# Design review: a nanobody against a bacterial DUF4258 protein

This site on a bacterial DUF4258 domain-containing protein posed a problem of mixed chemistry. Lysine, arginine and histidine side chains lay among leucines and aromatic rings, so a binder had to cover nonpolar surface while giving partners to the polar groups it shielded from water. Nothing was tested at the bench: all structures and binding outcomes were computed.

Target sequence: MAIRYTIHARYKFDLLAQHGFPIREEQVVDVLLSPDTVIPQGDRFIAQKRISERHVLRVVYRKEEEDLIVITFYPGRRERYEGAL

Starting nanobody (VHH, 121 residues): QVQLQESGGGLVQPGGSLRLSCAASGFTFEDYEMSWVRQAPGEGREWVSSIDPEGELTYYADSVKGRFTIARDNVKNTLYLLMDSLKSDDTAVYYCARVEGDPFFGELDYWGQGTQVTVSS

Predicted complex (target, then binder):
């Protein structure tokens, strides 16, 4: 199994860093391999994991055979994306 | 069916302004990162700008930074591109796109029909 990134997803690392929200590739991989939850999004999936007291990281991906293709990712506020306990 | 309909293009002079709109239907718009992409005659497609699902983070190509503003209205399911200080190099068909990763491959892209922007001297 390989984790591959689209051109857009590779740019997201730099784009988020420019907004003062640096995300490391290791964090994206951790969300994919050990998510808190996985949510369907049409033909795609969102892997979500808490990354701090106030944020989750949401990683949007598709599956191609045995590979995961990261389409995009973004930080989200926990109060928006974590439902009732 | 996913549908994206762009509007607001036209003919303007250099230094002019336009506002593009994109009406989205057939999917949960607020859950998707959205982009504007453009294609000039005889050129490949060029990414212009993107906006995260909630509208708080916006991203721009260097060629348009400071001149263009992307926005979204998740209540009206509408994406916008406010274009100021237009230049002849901005002449292109502008497409609204749902982020599918790499818009240059085209096979599974969800794009509108495009709206023509022409900046003539």
């Amino acid at each position: 199994m390989a984790i591959r990134y689209t051109i857009h997803a590779r740019y997201k690392f730099d784009l988020l860093a420019q907004h003062g929200f640096p995300i490391r590739e290791e964090q994206v991989v951790d969300v994919l391999l050990s998510p808190d939850t996985v949510i369907p999004q049409g033909d795609r999936f969102i892997a979500q994991k808490r990354i701090s007291e106030r944020h989750v990281l949401r990683v949007v991906y598709r599956k191609e055979e045995e590979d995961l293709i990261v389409i995009t990712f973004y930080p989200g506020r926990r109060e928006r994306y974590e439902g009732a306990l | 069916q996913v549908q994206l309909q762009e509007s607001g293009g036209g003919l303007v002079q250099p230094g002019g302004s336009l506002r593009l709109s994109c009406a989205a239907s057939g999917f949960t718009f607020e859950d998707y990162e959205m982009s504007w992409v453009r294609q000039a005659p005889g050129e490949g497609r060029e990414w212009v700008s993107s906006i995260d699902p909630e509208g708080e983070l916006t991203y721009y190509a260097d060629s348009v930074k400071g001149r263009f503003t992307i926005a979204r209205d998740n209540v009206k399911n509408t994406l916008y591109l406010l274009m100021d200080s237009l230049k002849s190099d901005d002449t292109a068909v502008y497409y609204c796109a749902r982020v599918e990763g790499d818009p240059f491959f085209g096979e599974l892209d969800y794009w509108g029909q495009g709206t023509q922007v022409t900046v003539s001297s």

Residues were numbered sequentially along each chain, without an antibody numbering scheme. In the starting model, the binder's CDR1 met target His8, Lys12, Gln41 and Thr72. CDR2 reached from the target helix bearing Lys12 and His19 across to Tyr74, Arg80 and Tyr81, while CDR3 lay against target Ile7 and His8. Each variant was made from, and compared with, the best design at that point, called the template.

## CDR2 against the target helices

The effect of p.Tyr59Trp on binding was predicted to be unfavorable. In the template, Tyr59 of CDR2 rested against target Lys12, Leu15, Leu16 and His19. The tryptophan variant could not be placed reliably, so its contacts were unknown, although the larger indole may have fitted this helical surface poorly.

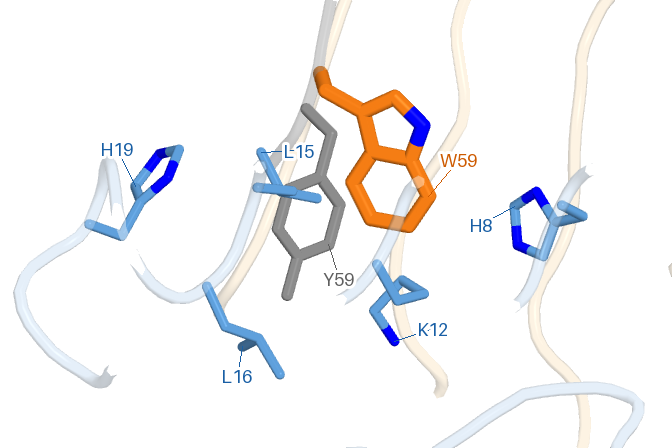
The p.Tyr59Trp site with target His8, Lys12, Leu15, Leu16 and His19, showing the old side chain in gray, the new one in orange and target residues in blue. These views use one predicted model apiece and draw its polar contacts as dashes; the description keeps to bonds found in a majority of the models.

Versus the template, the p.Glu54Tyr variant was predicted to be the weaker binder. Glu54 of CDR2 had formed a salt bridge with target Arg80 and a hydrogen bond to Tyr81. No dependable binding geometry emerged with tyrosine, and removing a negative charge beside an arginine was a plausible cost.

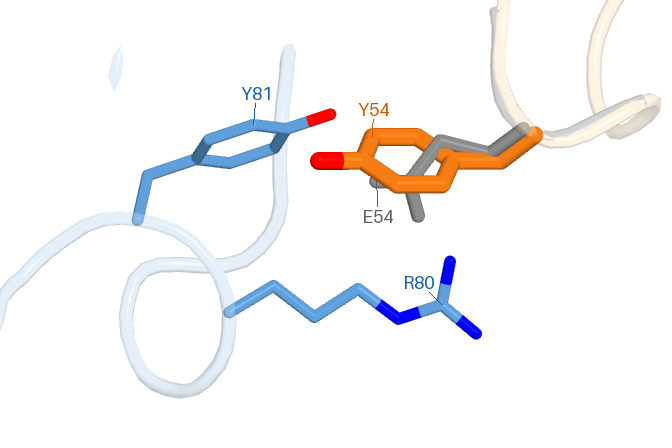
The p.Glu54Tyr variant laid onto the template's pose, with target Arg80 and Tyr81.

## Acidic side chains near the target arginines

As a variant of the template, p.Glu100Asp was modelled as a stronger binder, and it was carried forward. Glu100 of CDR3 had only grazed target Arg44, Arg62 and Ile71, whereas Asp100 settled against Arg44 and hydrogen-bonded to it through the backbone. Elsewhere, binder Glu30 gained a backbone hydrogen bond to target Arg80, and binder Asp102 and Pro103 engaged target His8, though framework Trp47 left target Leu15. The shorter acid may have let the loop seat more closely.

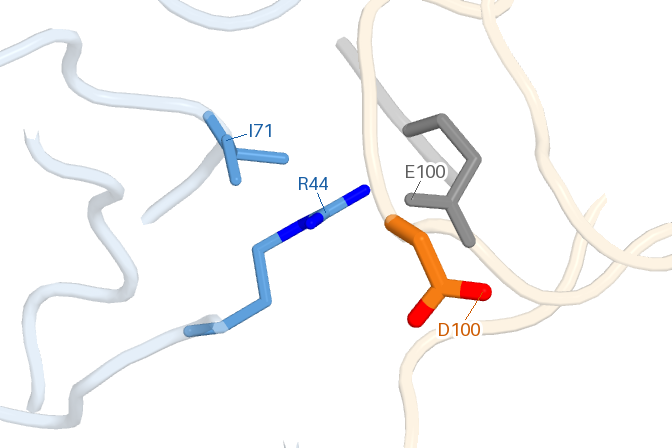
The p.Glu100Asp site with target Arg44 and Ile71.

Consider p.Glu54Asp, which was predicted to worsen binding greatly. In the updated template, binder Glu54 made salt bridges with target Arg77 and Arg80, but the aspartate variant had no trustworthy pose. Since the charge was retained, the result suggested that reach mattered here, with aspartate one methylene too short.

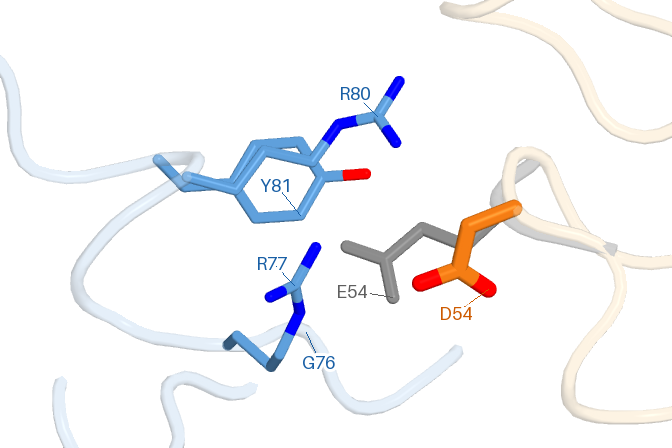
The p.Glu54Asp variant superposed on the template's pose, beside target Gly76, Arg77, Arg80 and Tyr81.

## Along the helix from target Ile7 to His19

For p.Leu57Phe, the computed effect was strongly favorable, and this variant became the template. Leu57 of CDR2 had touched target Leu16, His19 and Pro75. Phenylalanine kept those neighbors and also reached target Phe21, while binder Lys65 gained a hydrogen bond to target Gln18. The broad ring probably filled this largely nonpolar patch more completely than leucine had.

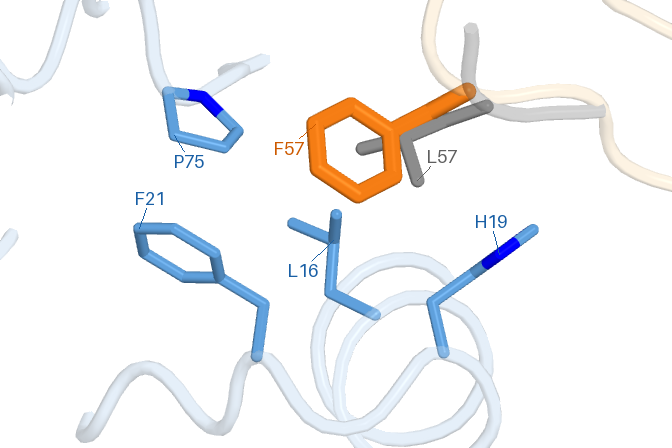
The p.Leu57Phe site among target Leu16, His19, Phe21 and Pro75.

Compared with that template, p.Pro103Asn was expected to bind more weakly. Pro103 of CDR3 had leaned on target His8, whereas asparagine found no lasting partner. Binder Glu54 gained a hydrogen bond to target Tyr81, but binder Tyr32, Phe57 and Tyr59 lost contact with target Gln41, Leu16 and His19, respectively. Proline's ring may have supplied both a contact surface and a useful restraint on the loop.

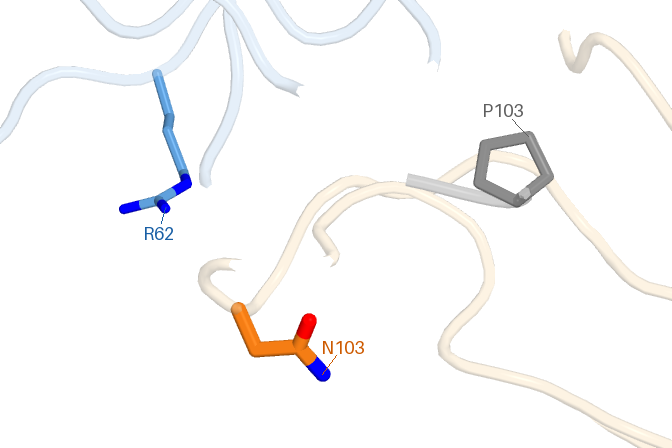
The p.Pro103Asn site near target Arg62, with the template laid onto the variant's pose.

The p.Tyr59Glu variant was a far weaker binder in the prediction. Where the binder's tyrosine had spanned target Lys12, Leu15, Leu16 and His19, glutamate touched only Leu15. The salt bridge from binder Asp52 to target Lys12 also disappeared, as did the bond from binder Lys65 to target Gln18. Taken with the tryptophan result, this suggested a surface suited to an uncharged ring of moderate size.

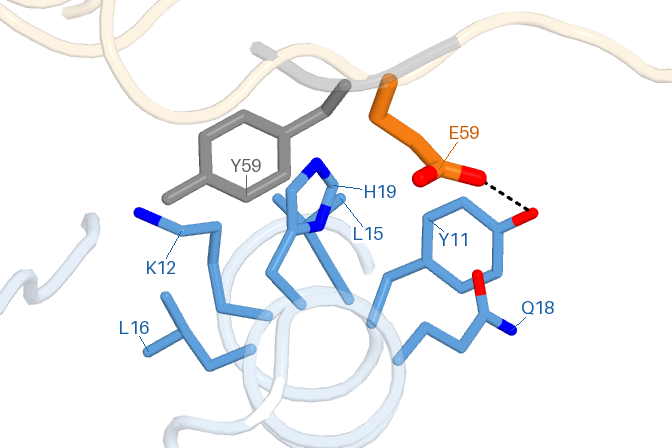
The p.Tyr59Glu site with target Tyr11, Lys12, Leu15, Leu16, Gln18 and His19.

## The CDR3 edge

The mutation p.Phe104Arg tended to worsen modelled binding. Phe104 of CDR3 had lain against target Ile7 and Tyr11, and arginine kept no stable contact. Binder Asp100 gained a salt bridge with target Arg44, while binder Glu30 lost one with target Arg80. A flexible, charged side chain was probably a poor substitute for a ring on this hydrophobic surface.

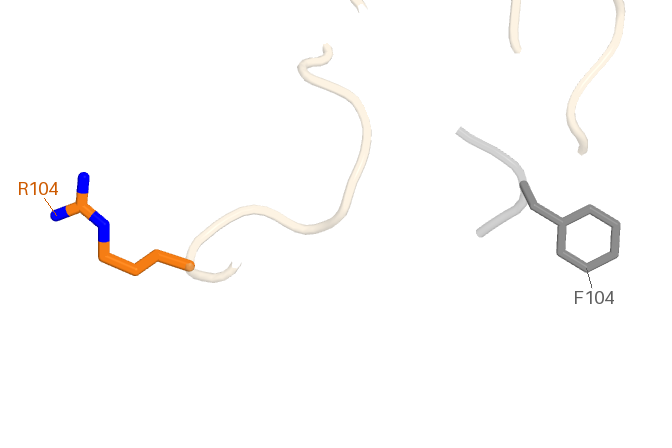
The p.Phe104Arg site with the template laid onto the variant's pose and no target residue near enough to draw.

The predicted effect of p.Asp100Trp was strongly unfavorable. Binder Asp100 had made a backbone hydrogen bond to target Arg44, and the variant's placement was too uncertain to show what replaced it. Both glutamate and tryptophan fared worse than aspartate here, consistent with a preference for a short side chain, although tryptophan also removed the charge.

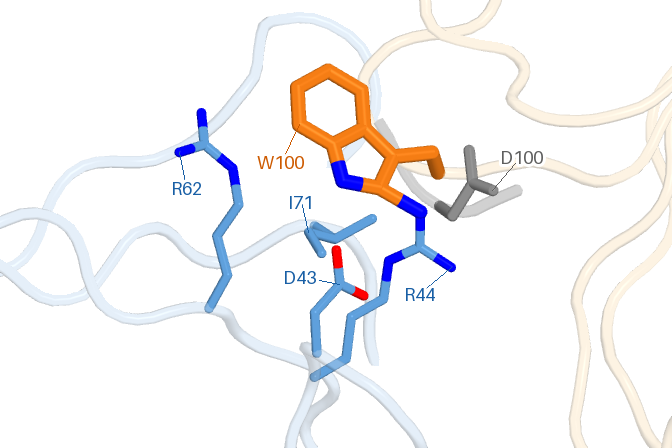
The p.Asp100Trp site with target Asp43, Arg44, Arg62 and Ile71.

## CDR2 between helix and strand

Versus the template, p.Phe57Met was predicted to be much the weaker binder. Of the target residues under the ring, Leu16, His19, Phe21 and Pro75, methionine retained only His19. Binder Glu30 also lost its salt bridge with target Arg80. With leucine and methionine both behind phenylalanine, hydrophobicity alone seemed insufficient, and a flat, rigid shape was the likelier requirement.

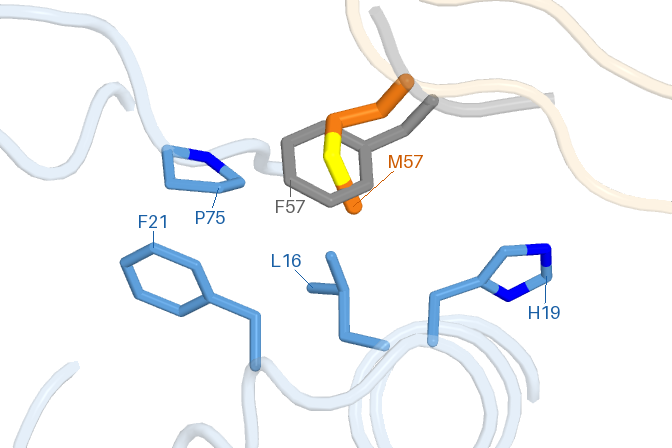
The p.Phe57Met site among target Leu16, His19, Phe21 and Pro75.

As a variant of the template, p.Asp52Val was computed to bind far more weakly. Asp52 of CDR2 had paired with target Lys12 and touched Tyr74. Valine preserved the Tyr74 contact, and binder Glu56 came against target Arg77, but the salt bridge was gone. The position's value therefore appeared to lie mainly in its charge.

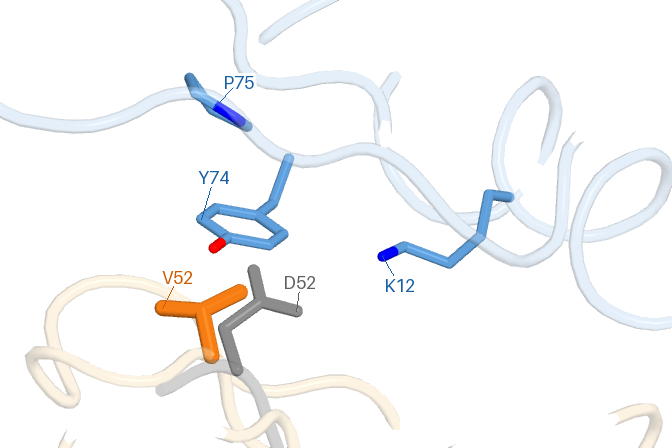
The p.Asp52Val site with target Lys12, Tyr74 and Pro75.

Next came p.Pro53Asn, which sharply worsened predicted binding. Binder Pro53 had sat against target Tyr74, and the variant yielded no reliable arrangement of the complex. Proline pairs well with aromatic rings and restricts the backbone, so the flexible, polar asparagine may have sacrificed either benefit.

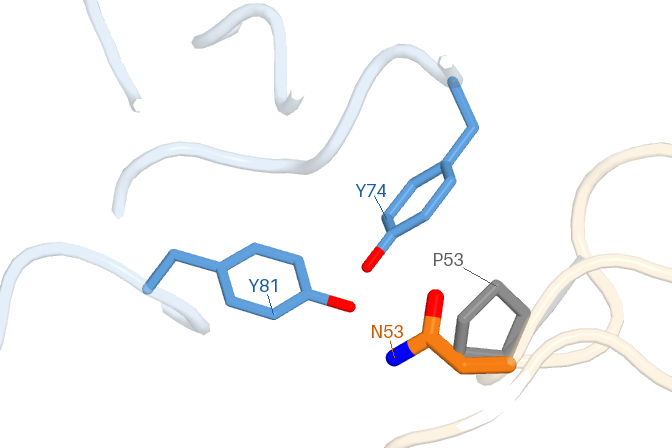
The p.Pro53Asn variant laid onto the template's pose, with target Tyr74 and Tyr81.

For p.Thr58Asn, the prediction was essentially no effect, and the template kept threonine. Both residues hydrogen-bonded to target His19 through the binder's backbone, which could explain the tolerance. The salt bridge from binder Glu30 to target Arg80 was lost here too, suggesting that its loss alone did not explain the earlier setbacks.

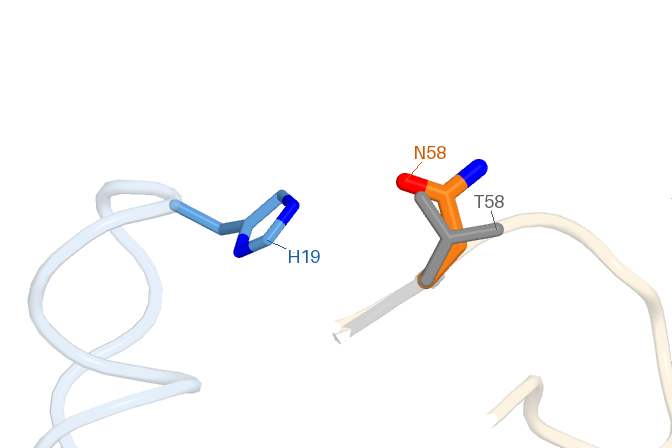
The p.Thr58Asn site beside target His19.

## CDR3 and CDR1 around target Ile7 and His8

Against the template, p.Phe105Thr was predicted to be the stronger binder, and it was carried forward. Phe105 of CDR3 had pressed against target Ile7, which threonine merely brushed, while neighboring binder Phe104 gained contact with target His8. The smaller residue may have given Phe104 room to settle, but the contacts at position 105 itself did not explain the gain.

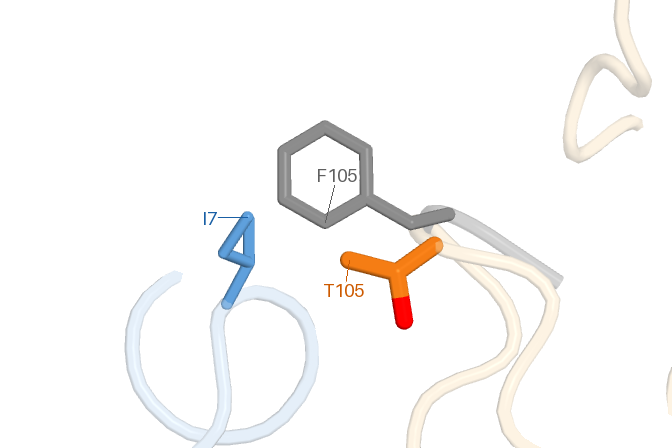
The p.Phe105Thr site beside target Ile7.

As a variant of this new template, p.Glu33Ser was modelled as a far weaker binder. Glu33 of CDR1 had hydrogen-bonded to target His8 and Thr72 and formed a salt bridge with Lys12. The variant could not be positioned with confidence, but a short, neutral serine was unlikely to sustain that network.

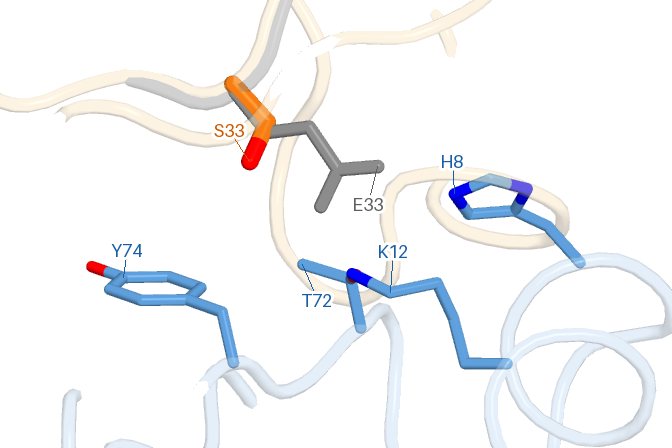
The p.Glu33Ser variant superposed on the template's pose, with target His8, Lys12, Thr72 and Tyr74.

Consider p.Pro103Tyr, which tended to weaken computed binding. Tyrosine kept proline's contact with target His8 and added a hydrogen bond to it, and binder Tyr32, Glu33 and Trp47 gained contacts too. However, binder Asp31 lost its salt bridge with target Arg80, Asp100 its backbone bond to target Arg44, and Asp102 its bond to the backbone of target His8. As with asparagine, replacing proline seemed to disturb the wider interface.

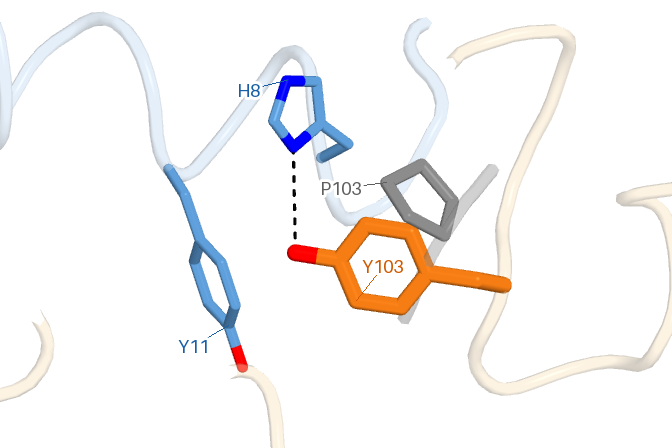
The p.Pro103Tyr site with target His8 and Tyr11.

## The interface as a whole

The best design combined p.Leu57Phe, p.Glu100Asp and p.Phe105Thr. It was predicted to bind far better than the starting nanobody, and its interface was modelled with confidence.

Final sequence: QVQLQESGGGLVQPGGSLRLSCAASGFTFEDYEMSWVRQAPGEGREWVSSIDPEGEFTYYADSVKGRFTIARDNVKNTLYLLMDSLKSDDTAVYYCARVDGDPFTGELDYWGQGTQVTVSS

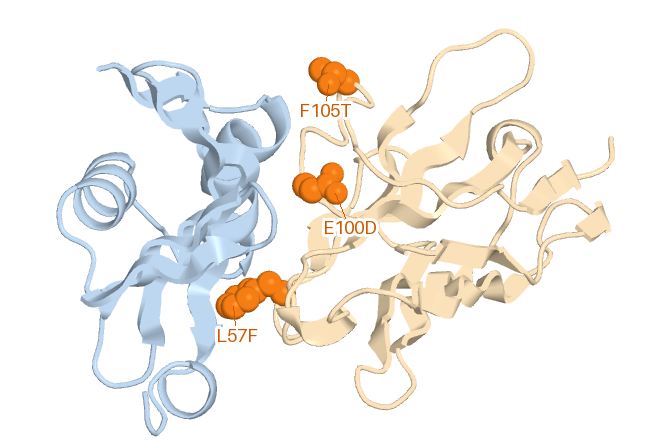
The whole final complex, with the target in pale blue, the binder in pale orange and the side chains that differed from the start as orange spheres.

The predictions favored a binder that met the target's basic residues with acids of suitable length: Glu33 and Asp52 at target Lys12, the longer Glu54 near target Arg77 and Arg80, and the shorter Asp100 beside target Arg44. They favored aromatic rings on the nonpolar surfaces, with Phe57 between target Leu16, His19, Phe21 and Pro75, Tyr59 along the adjoining helix, and Phe104 over target Ile7, His8 and Tyr11. Proline was preferred at binder positions 53 and 103, against target Tyr74 and His8. Binder position 105 did better with threonine than with phenylalanine, and position 58, which bonded through its backbone, accepted asparagine.

By the same predictions, the changes to avoid were removing those acids, shortening Glu54, placing tryptophan at position 59 or 100, trading the rings at 57, 59 or 104 for flexible or charged chains, and replacing either proline, even where the substitute offered an extra hydrogen bond.